# Designing an antibody Fv against a Streptomycetaceae polyketide cyclase

This site on a polyketide cyclase from Streptomycetaceae posed a problem of mixed chemistry. A leucine-rich helical surface lay near strands bearing arginines, so a binder had to cover greasy side chains while accommodating positive charge. All structures and outcomes here were computed and may differ from real binding.

Target sequence: MQWKTRIGVAASPDALWKVVAEVERWPEFIATMRRVEPLDDRELGPGSLVLIAQPRMPVLRWRITEWTPGRSFTWQSTSAGVTTTATHAVAPADGGSALTLGVGQTGFLAPLVGLLTGRQTRRYVEIEAMSTKSRAEESA

Starting Fv: VH: EVQLLESGGGLVQPGGSLRLSCAASGFLVDIILMNWVRQAPGKGLEWVSSILTLIGRTYYADSVKGRFTISRDNSKNTLYLQMNSLRAEDTAVYYCAGLPLLENYYVWGQGTTVTVSS VL: DIQMTQSPSSLSASVGDRVTITCRSSQRDYADVNWYQQKPGKAPKLLIFVTPNRASGVPSRFRGSGSETDFTLTISGLQPEDSATYYCQQQLSPELTFGGGTKVEIK

In silico complex, binder last:
């Protein structure tokens, strides 16, 4: 299953990207992020591993599959019959920039997990988007 | 804490039948996938069968297809494995293992022994 | 079919030694791995989940790592009670996939 949201942000694309890319700081302003912990002693890029804990969700280990500074990154987590892919994109737009967040799930358990948790997943992505917008606009 | 408890093992002749049960005791949890796993004497762990508990979809190892049936009793939160046409190579300790919705690891029972011998 | 190749099949080591057990997946699926400890006559006991995470009550001498196809379980400072068989496990398809096991014995 796949779901996506796009919102406008009153900050430059560079300012928005800075908020998006500093993932270890997300718990400071995203209420649904209890822990975001890079597992490697290096700058984030393809192959980087990040451990994320969220309320009422399994602890997941995410691997960056795509990292395009100033524009986008993608990461995946595969466990227990589900692969979850989350996408993060920043673009110029009227009034500053736009943030696009997407989530998709595959695997033999994905239909069932999506049915049981899809509403919560959608809500968490919306909270992430709005919180990221607010943080970026505070520095504008 | 949830515990799983298997029962129904025993000695049976080749060609015979046996029904195993796996019951949850203690705190109720949302288990979305239940598995039967077996271990022959001196051997490793071998997957036997799985069921998606909410929709009833079932899966079987090739070695047991057509002979074993996994099922669930919704009213008792109990998992079953009906084993027909038993063979000597089905001799093993049988475990149930359940995957809770909110975890990435399985809750295991203690096992029940099945011996198929003449 | 996904295969998990575990090595060595057995090892013998002294108390205090560092031992390493490896598990290789036949597919580049990037799935995380669980590790179990099993003593004779007992059910498997969860040791490590989602590759680096220790289960509740597991001593810090047990450490899981790896990614892609290669995963390791390391025991730093082997203790007598660590004598057991260890299994890696993952599930990408309805089949629950296990490595062949590693029997650890104390000299």
């Amino acid at each position: 299953m796949q779901w996506k949201t796009r919102i406008g942000v009153a900050a430059s694309p560079d300012a928005l990207w800075k908020v998006v890319a500093e993932v270890e700081r997300w718990p400071e302003f995203i209420a649904t992020m209890r822990r975001v912990e890079p597992l490697d002693d290096r700058e984030l890029g393809p192959g980087s591993l990040v451990l994320i804990a969220q309320p009422r969700m399994p602890v997941l280990r995410w691997r960056i599959t795509e990292w395009t500074p100033g524009r986008s990154f993608t990461w995946q987590s595969t466990s227990a019959g589900v692969t979850t892919t989350a996408t993060h994109a920043v673009a110029p737009a009227d009034g500053g920039s736009a943030l696009t967040l997407g989530v998709g799930q595959t695997g033999f358990l994905a239909p069932l997990v999506g049915l049981l948790t899809g509403r919560q997943t959608r809500r968490y992505v919306e909270i992430e988007a709005m919180s990221t917008k607010s943080r970026a606009e505070e520095s504008a | 804490e949830v515990q799983l408890l298997e029962s129904g093992g025993g000695l049976v002749q080749p060609g015979g039948s046996l029904r195993l049960s796996c019951a949850a005791s203690g705190f109720l949890v949302d288990i979305i996938l239940m598995n039967w796993v077996r271990q022959a004497p001196g051997k490793g762990l071998e997957w036997v069968s799985s069921i998606l508990t909410l929709i009833g979809r079932t899966y079987y190892a090739d070695s047991v297809k057509g002979r074993f049936t996994i099922s669930r009793d919704n009213s008792k939160n109990t998992l079953y494995l009906q084993m027909n046409s038993l063979r000597a190579e089905d001799t093993a300790v049988y475990y149930c293992a359940g995957l809770p919705l909110l975890e990435n690891y399985y809750v295991w029972g203690q096992g029940t022994t099945v011996t198929v011998s003449s | 079919d996904i295969q998990m190749t575990q090595s060595p099949s057995s090892l013998s080591a002294s108390v205090g030694d560092r031992v390493t057990i490896t598990c290789r997946s036949s597919q580049r699926d990037y799935a995380d791995v669980n590790w179990y400890q099993q003593k004779p006559g007992k059910a498997p006991k969860l040791l490590i989940f989602v590759t680096p995470n220790r289960a509740s009550g597991v001593p810090s001498r047990f450490r899981g790592s790896g990614s892609e196809t290669d995963f390791t379980l390391t025991i730093s400072g082997l203790q007598p009670e660590d004598s057991a068989t260890y299994y890696c496990q993952q599930q990408l398809s309805p089949e629950l996939t296990f490595g062949g096991g590693t029997k650890v014995e104390i000299k």

Numbering is sequential along each chain. Each round mutated the baseline, the best design up to that point.

## Round 1

Heavy-chain I32L changed a residue grazing the target helix. Light-chain D32S replaced the salt-bridge partner of target R61, and light-chain L92F enlarged a marginal contact. The variant was predicted to be the weaker binder and was dropped. Heavy-chain L32 packed against target L109 and L112, and light-chain F92 against target T78, but the serine hardly reached R61. Losing the charge pair may have outweighed the packing.

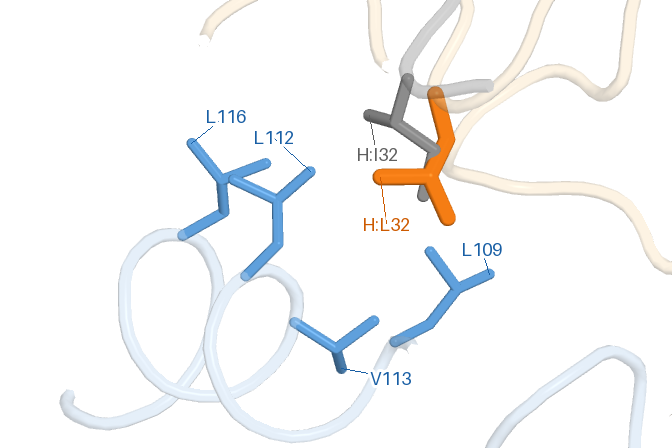
Heavy-chain I32L beside target L109, L112, V113 and L116, with the old side chain gray, the new one orange and the target blue. Only one of the repeated predictions is pictured each time, with dashes for its possible hydrogen bonds; only those that persist from model to model count as bonds in the text.

## Round 2

Heavy-chain L101M replaced a leucine resting on target L116 and T117, while light-chain D29Q altered a residue brushing target T78. The modelled complex was far weaker. No reliable pose emerged, leaving the cause unknown.

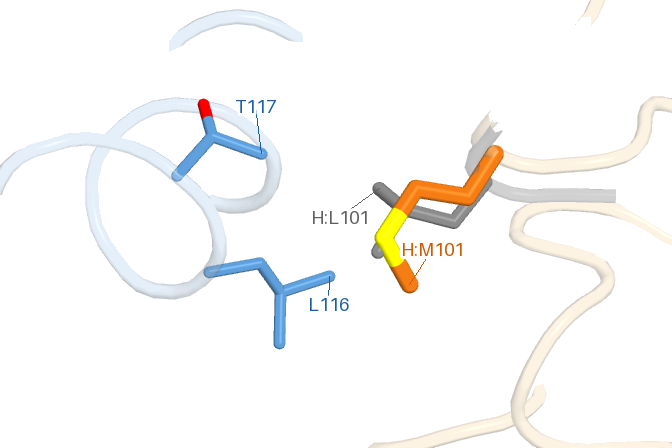
Heavy-chain L101M with target L116 and T117.

## Round 3

Heavy-chain N104V changed a contact with target P58, light-chain D32V removed the charge facing target R61, and light-chain S93Y added bulk near target F108. This variant was expected to bind far more weakly. Its placement was uncertain, though the missing carboxylate was again a suspect.

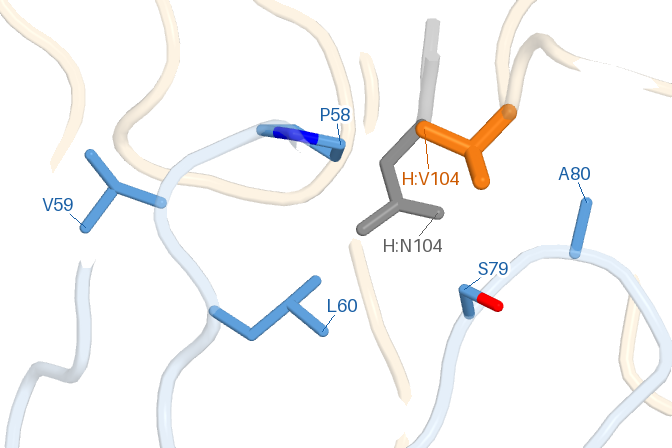
Heavy-chain N104V with target P58, V59, L60, S79 and A80.

## Round 4

Heavy-chain L101D put an acid at the contact with target L116 and T117, and light-chain D29Y put a ring near target T78. The predicted outcome was a large loss of affinity, with no dependable pose. Burying charge against leucine is generally costly, but this round and round 2 both also removed light-chain D29.

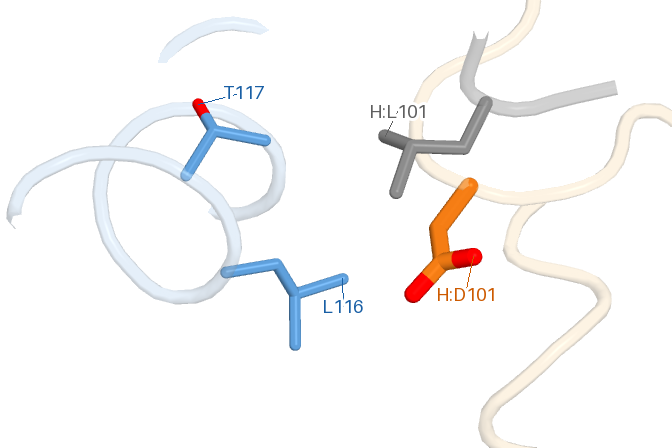
Heavy-chain L101D with target L116 and T117.

## Round 5

Light-chain Y30R replaced a ring lying against target R63, and light-chain S93I changed the serine skimming target F108. Predicted binding was much worse. The complex could not be placed with confidence; repulsion between the arginines was one possible cause.

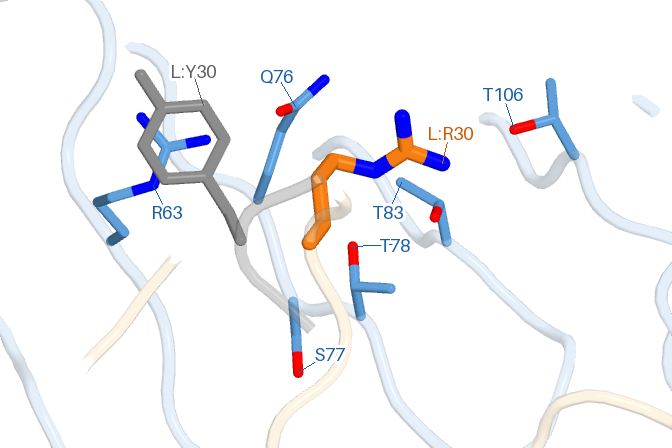
Light-chain Y30R overlaid on the baseline pose, with target R63, Q76, S77, T78, T83 and T106.

## Round 6

The light chain received A31K at its contact with target T78, N53L at a position without a stable partner, and S93D near target F108. This was predicted to be a much weaker binder. Light-chain L53 reached target L51 and V59, but backbone hydrogen bonds from light-chain D32 to target T78 and light-chain Q91 to target G81 disappeared. The lysine still touched T78 and may have been a poor neighbor for the target's arginines.

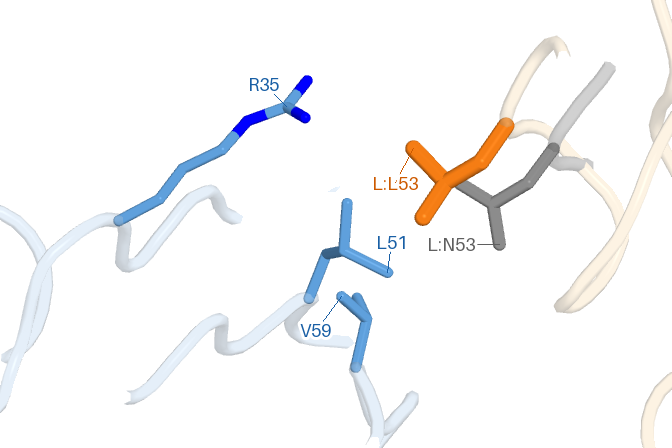
Light-chain N53L with target R35, L51 and V59.

## Round 7

Light-chain V50Y enlarged a residue just reaching target V59 and S79, and light-chain P94W replaced a proline against target F108. The computed complex was far weaker and had no trustworthy pose. Either ring could have crowded the interface.

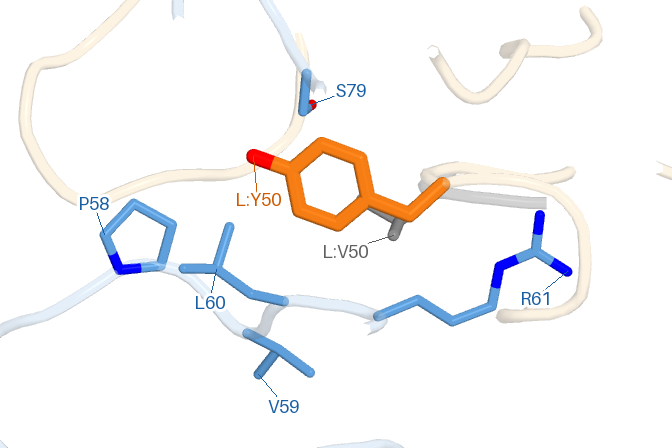
Light-chain V50Y overlaid on the baseline pose, with target P58, V59, L60, R61 and S79.

## Round 8

Light-chain Y30A, A31V and S93G changed residues facing target R63, T78 and F108, respectively. The variant was expected to bind about as tightly as the baseline, which stayed. The alanine lost R63, and the same backbone hydrogen bonds vanished as in round 6, while light-chain V50 settled against target V59, L60 and R61. New packing may have offset the losses.

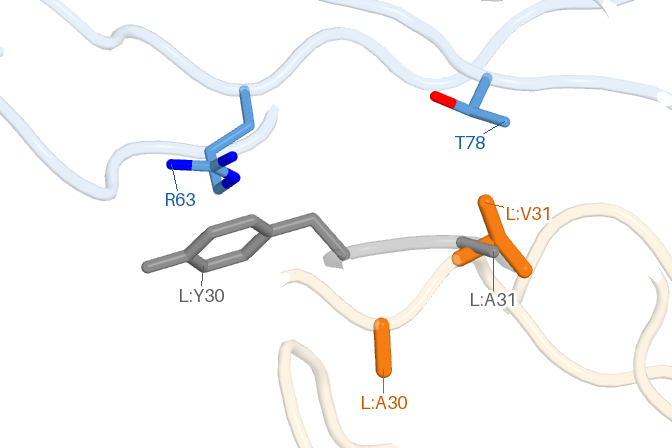
Light-chain Y30A and A31V with target R63 and T78.

## Round 9

Heavy-chain L101V shortened the side chain on target L116 and T117, and light-chain N53L made an unengaged position hydrophobic. A gain of affinity was predicted, and both mutations entered the baseline. The valine kept L116, the leucine covered target L51 and V59, and heavy-chain I32 gained packing on target L112 and V113. Burying more nonpolar surface probably helped, though neither mutation was tested alone.

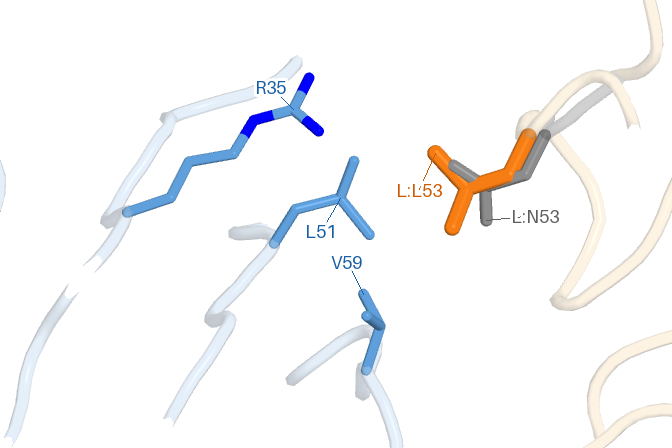
Light-chain N53L with target R35, L51 and V59.

## Round 10

Heavy-chain I32V trimmed a residue spanning target L109, L112, V113 and L116, while heavy-chain L99F enlarged the contact with target A80. Predicted binding was worse. The valine kept only L109 and L112, and the phenylalanine found no new partner. Shorter reach along the helix may have mattered, despite added packing nearby.

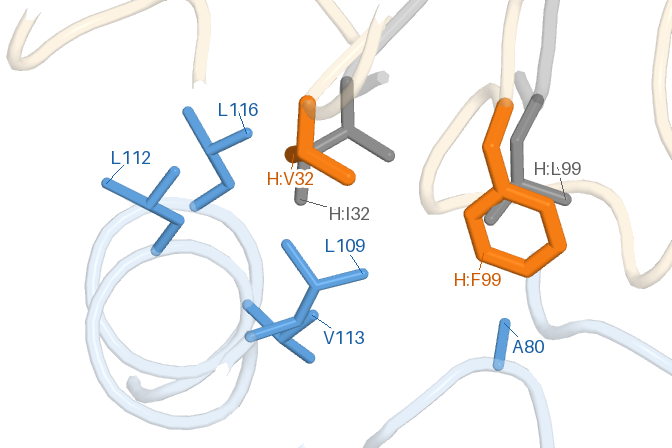
Heavy-chain I32V and L99F with target A80, L109, L112, V113 and L116.

## Round 11

Heavy-chain L99I reshaped the contact with target A80, and light-chain T51V removed a hydroxyl beside target R61. The variant was modelled as by far the weaker binder. Without a credible pose, the effects of altered branching and lost polarity remained unclear.

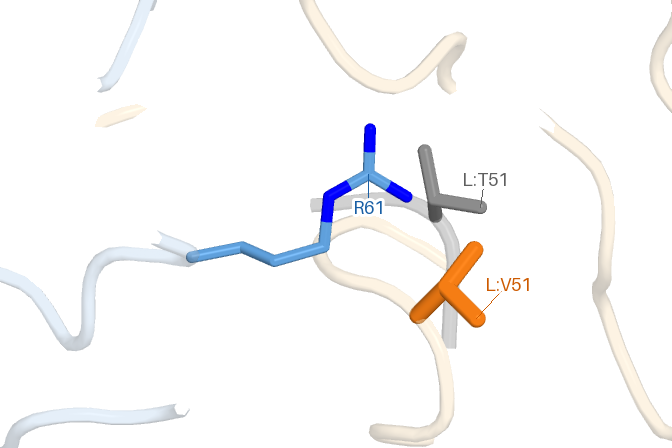
Light-chain T51V with target R61.

## Round 12

Heavy-chain N104K replaced an amide that touched target P58 and hydrogen-bonded to the target V59 backbone. Light-chain V50A shrank a contact with target L60 and R61. The predicted complex was much weaker. The lysine packed without that hydrogen bond, the alanine scarcely met R61, and light-chain G66 lost its backbone bond to R61. The arginine's surroundings seemed to have loosened.

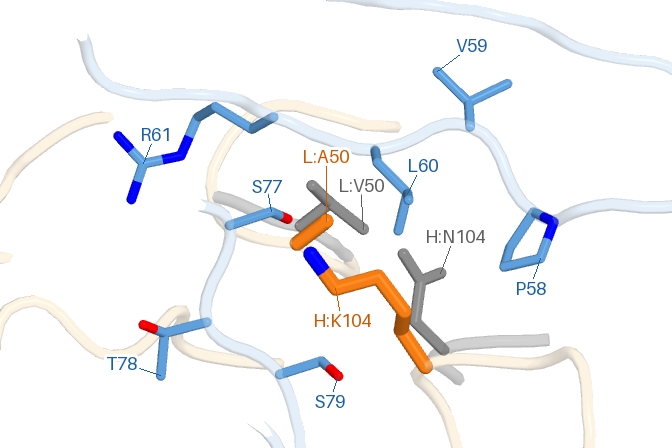
Heavy-chain N104K and light-chain V50A with target P58–R61 and S77–S79.

## Round 13

Heavy-chain N104W put a large ring at the contact with target P58 and V59, and light-chain D32H replaced the acid paired with target R61. Far weaker binding was expected. Tryptophan kept the hydrogen bond to V59, but histidine made no salt bridge, and light-chain V50 and T51 lost their packing on R61. A new salt bridge between light-chain E68 and target R63 apparently could not compensate.

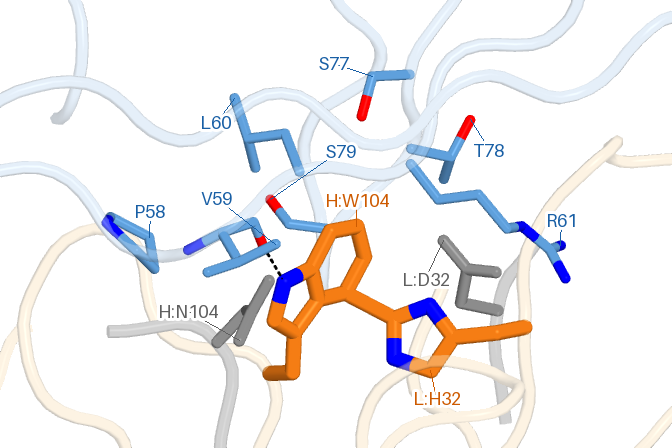
Heavy-chain N104W and light-chain D32H with target P58–R61 and S77–S79.

## Round 14

Heavy-chain P100L changed a residue with no lasting target contact. Light-chain D29N neutralized an acid near target T78, and light-chain Y30N replaced the ring on target R63. The prediction was a gain of affinity, and all three were carried forward. Light-chain N30 still touched R63 and hydrogen-bonded to target R61, as did light-chain T51 and the light-chain A31 backbone. This polar network was a plausible cause, although the other mutations could have acted through loop shape.

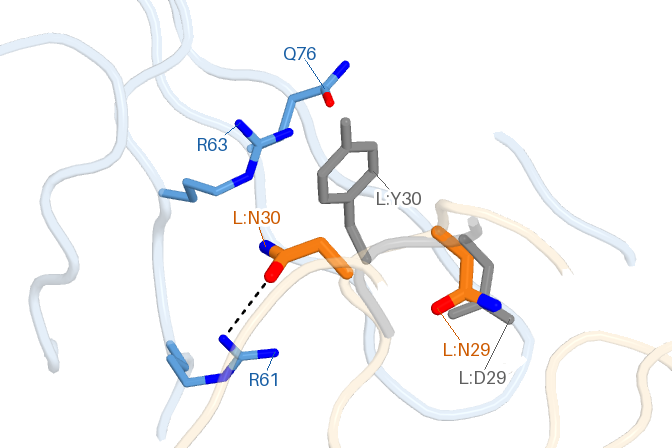
Light-chain Y30N and D29N with target R61, R63 and Q76.

## Round 15

Light-chain P52V replaced a proline against target L51, and light-chain S93D added charge near target F108. Computed binding was better, so both joined the baseline. The valine packed on target L39, while the aspartate remained peripheral and light-chain A31 lost its bond to target R61. These contacts did not clearly explain the gain. With N53L and S93D both now accepted, light-chain A31K became the likeliest culprit in round 6.

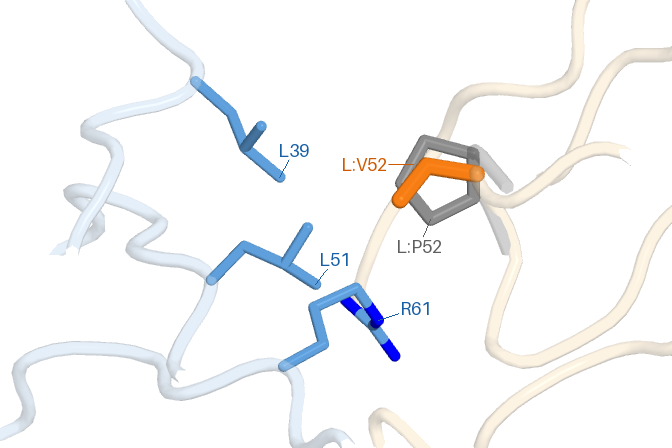
Light-chain P52V with target L39, L51 and R61.

## Round 16

Heavy-chain V101F enlarged a residue now only grazing target P58, V113 and L116, and light-chain N29H changed a faint contact with target T78. The variant was predicted to be neither stronger nor weaker and was set aside. The phenylalanine packed on target P58, V113 and T117, but heavy-chain I32 lost target L109 and light-chain L53 lost target L51. Gains and losses may have cancelled.

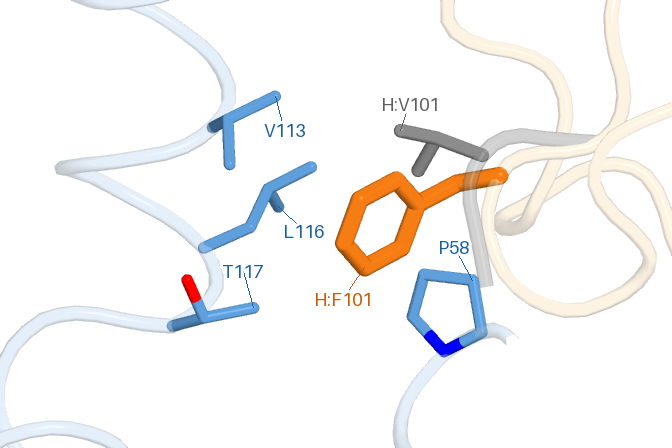
Heavy-chain V101F with target P58, V113, L116 and T117.

## Round 17

Heavy-chain L33F enlarged the contact with target F108 and L109, and light-chain V50Y the one with target R61. The modelled complex was much weaker. Tyrosine made extensive contacts, including hydrogen bonds to target R61, S77 and T78. However, heavy-chain I32 and F33 no longer packed on L109, heavy-chain N104 lost its bond to target V59, and light-chain N30 lost its backbone bond to R61. The rings may have displaced their neighbors.

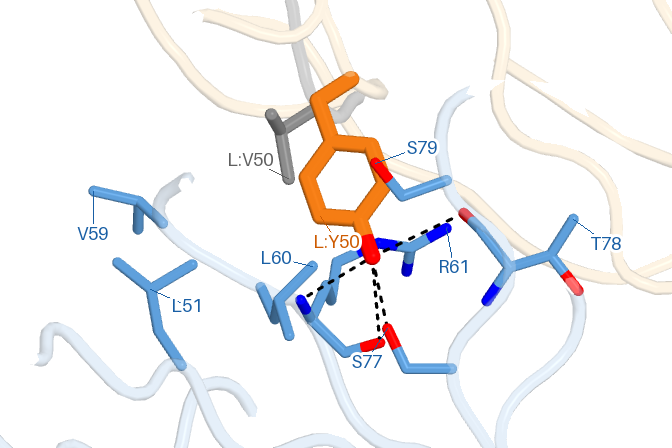
Light-chain V50Y with target L51, V59–R61 and S77–S79.

## What the predictions favored

The best design came from round 15, with a confidently modelled interface and far better predicted binding than the start. It carried heavy-chain P100L and L101V and light-chain D29N, Y30N, P52V, N53L and S93D.

Final Fv: VH: EVQLLESGGGLVQPGGSLRLSCAASGFLVDIILMNWVRQAPGKGLEWVSSILTLIGRTYYADSVKGRFTISRDNSKNTLYLQMNSLRAEDTAVYYCAGLLVLENYYVWGQGTTVTVSS VL: DIQMTQSPSSLSASVGDRVTITCRSSQRNNADVNWYQQKPGKAPKLLIFVTVLRASGVPSRFRGSGSETDFTLTISGLQPEDSATYYCQQQLDPELTFGGGTKVEIK

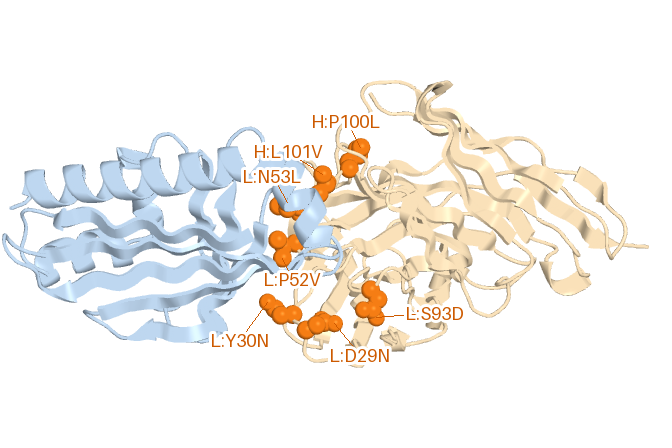
The final complex, with the target pale blue, the binder pale orange and side chains differing from the start as orange spheres.

The predictions favored medium-sized aliphatic side chains on the greasy surfaces. Heavy-chain I32, L33, L52 and L54 covered target F108, L109, L112 and L116, while light-chain V52 and L53 covered target L39, L51 and V59. Heavy-chain L99 met target A80, and the heavy-chain N104 amide suited the target V59 backbone.

Target R61 was the polar hub. It was best served by an acid at light-chain 32, small hydrogen-bonding side chains at light-chain 30 and 51, and valine at light-chain 50. Light-chain E68 paired with target R63.

Since mutations always came in groups, the warnings were inferences. The predictions disfavored removing light-chain D32, adding positive charge at light-chain 30 or 31, replacing heavy-chain N104, and swapping light-chain V50 for either alanine or tyrosine.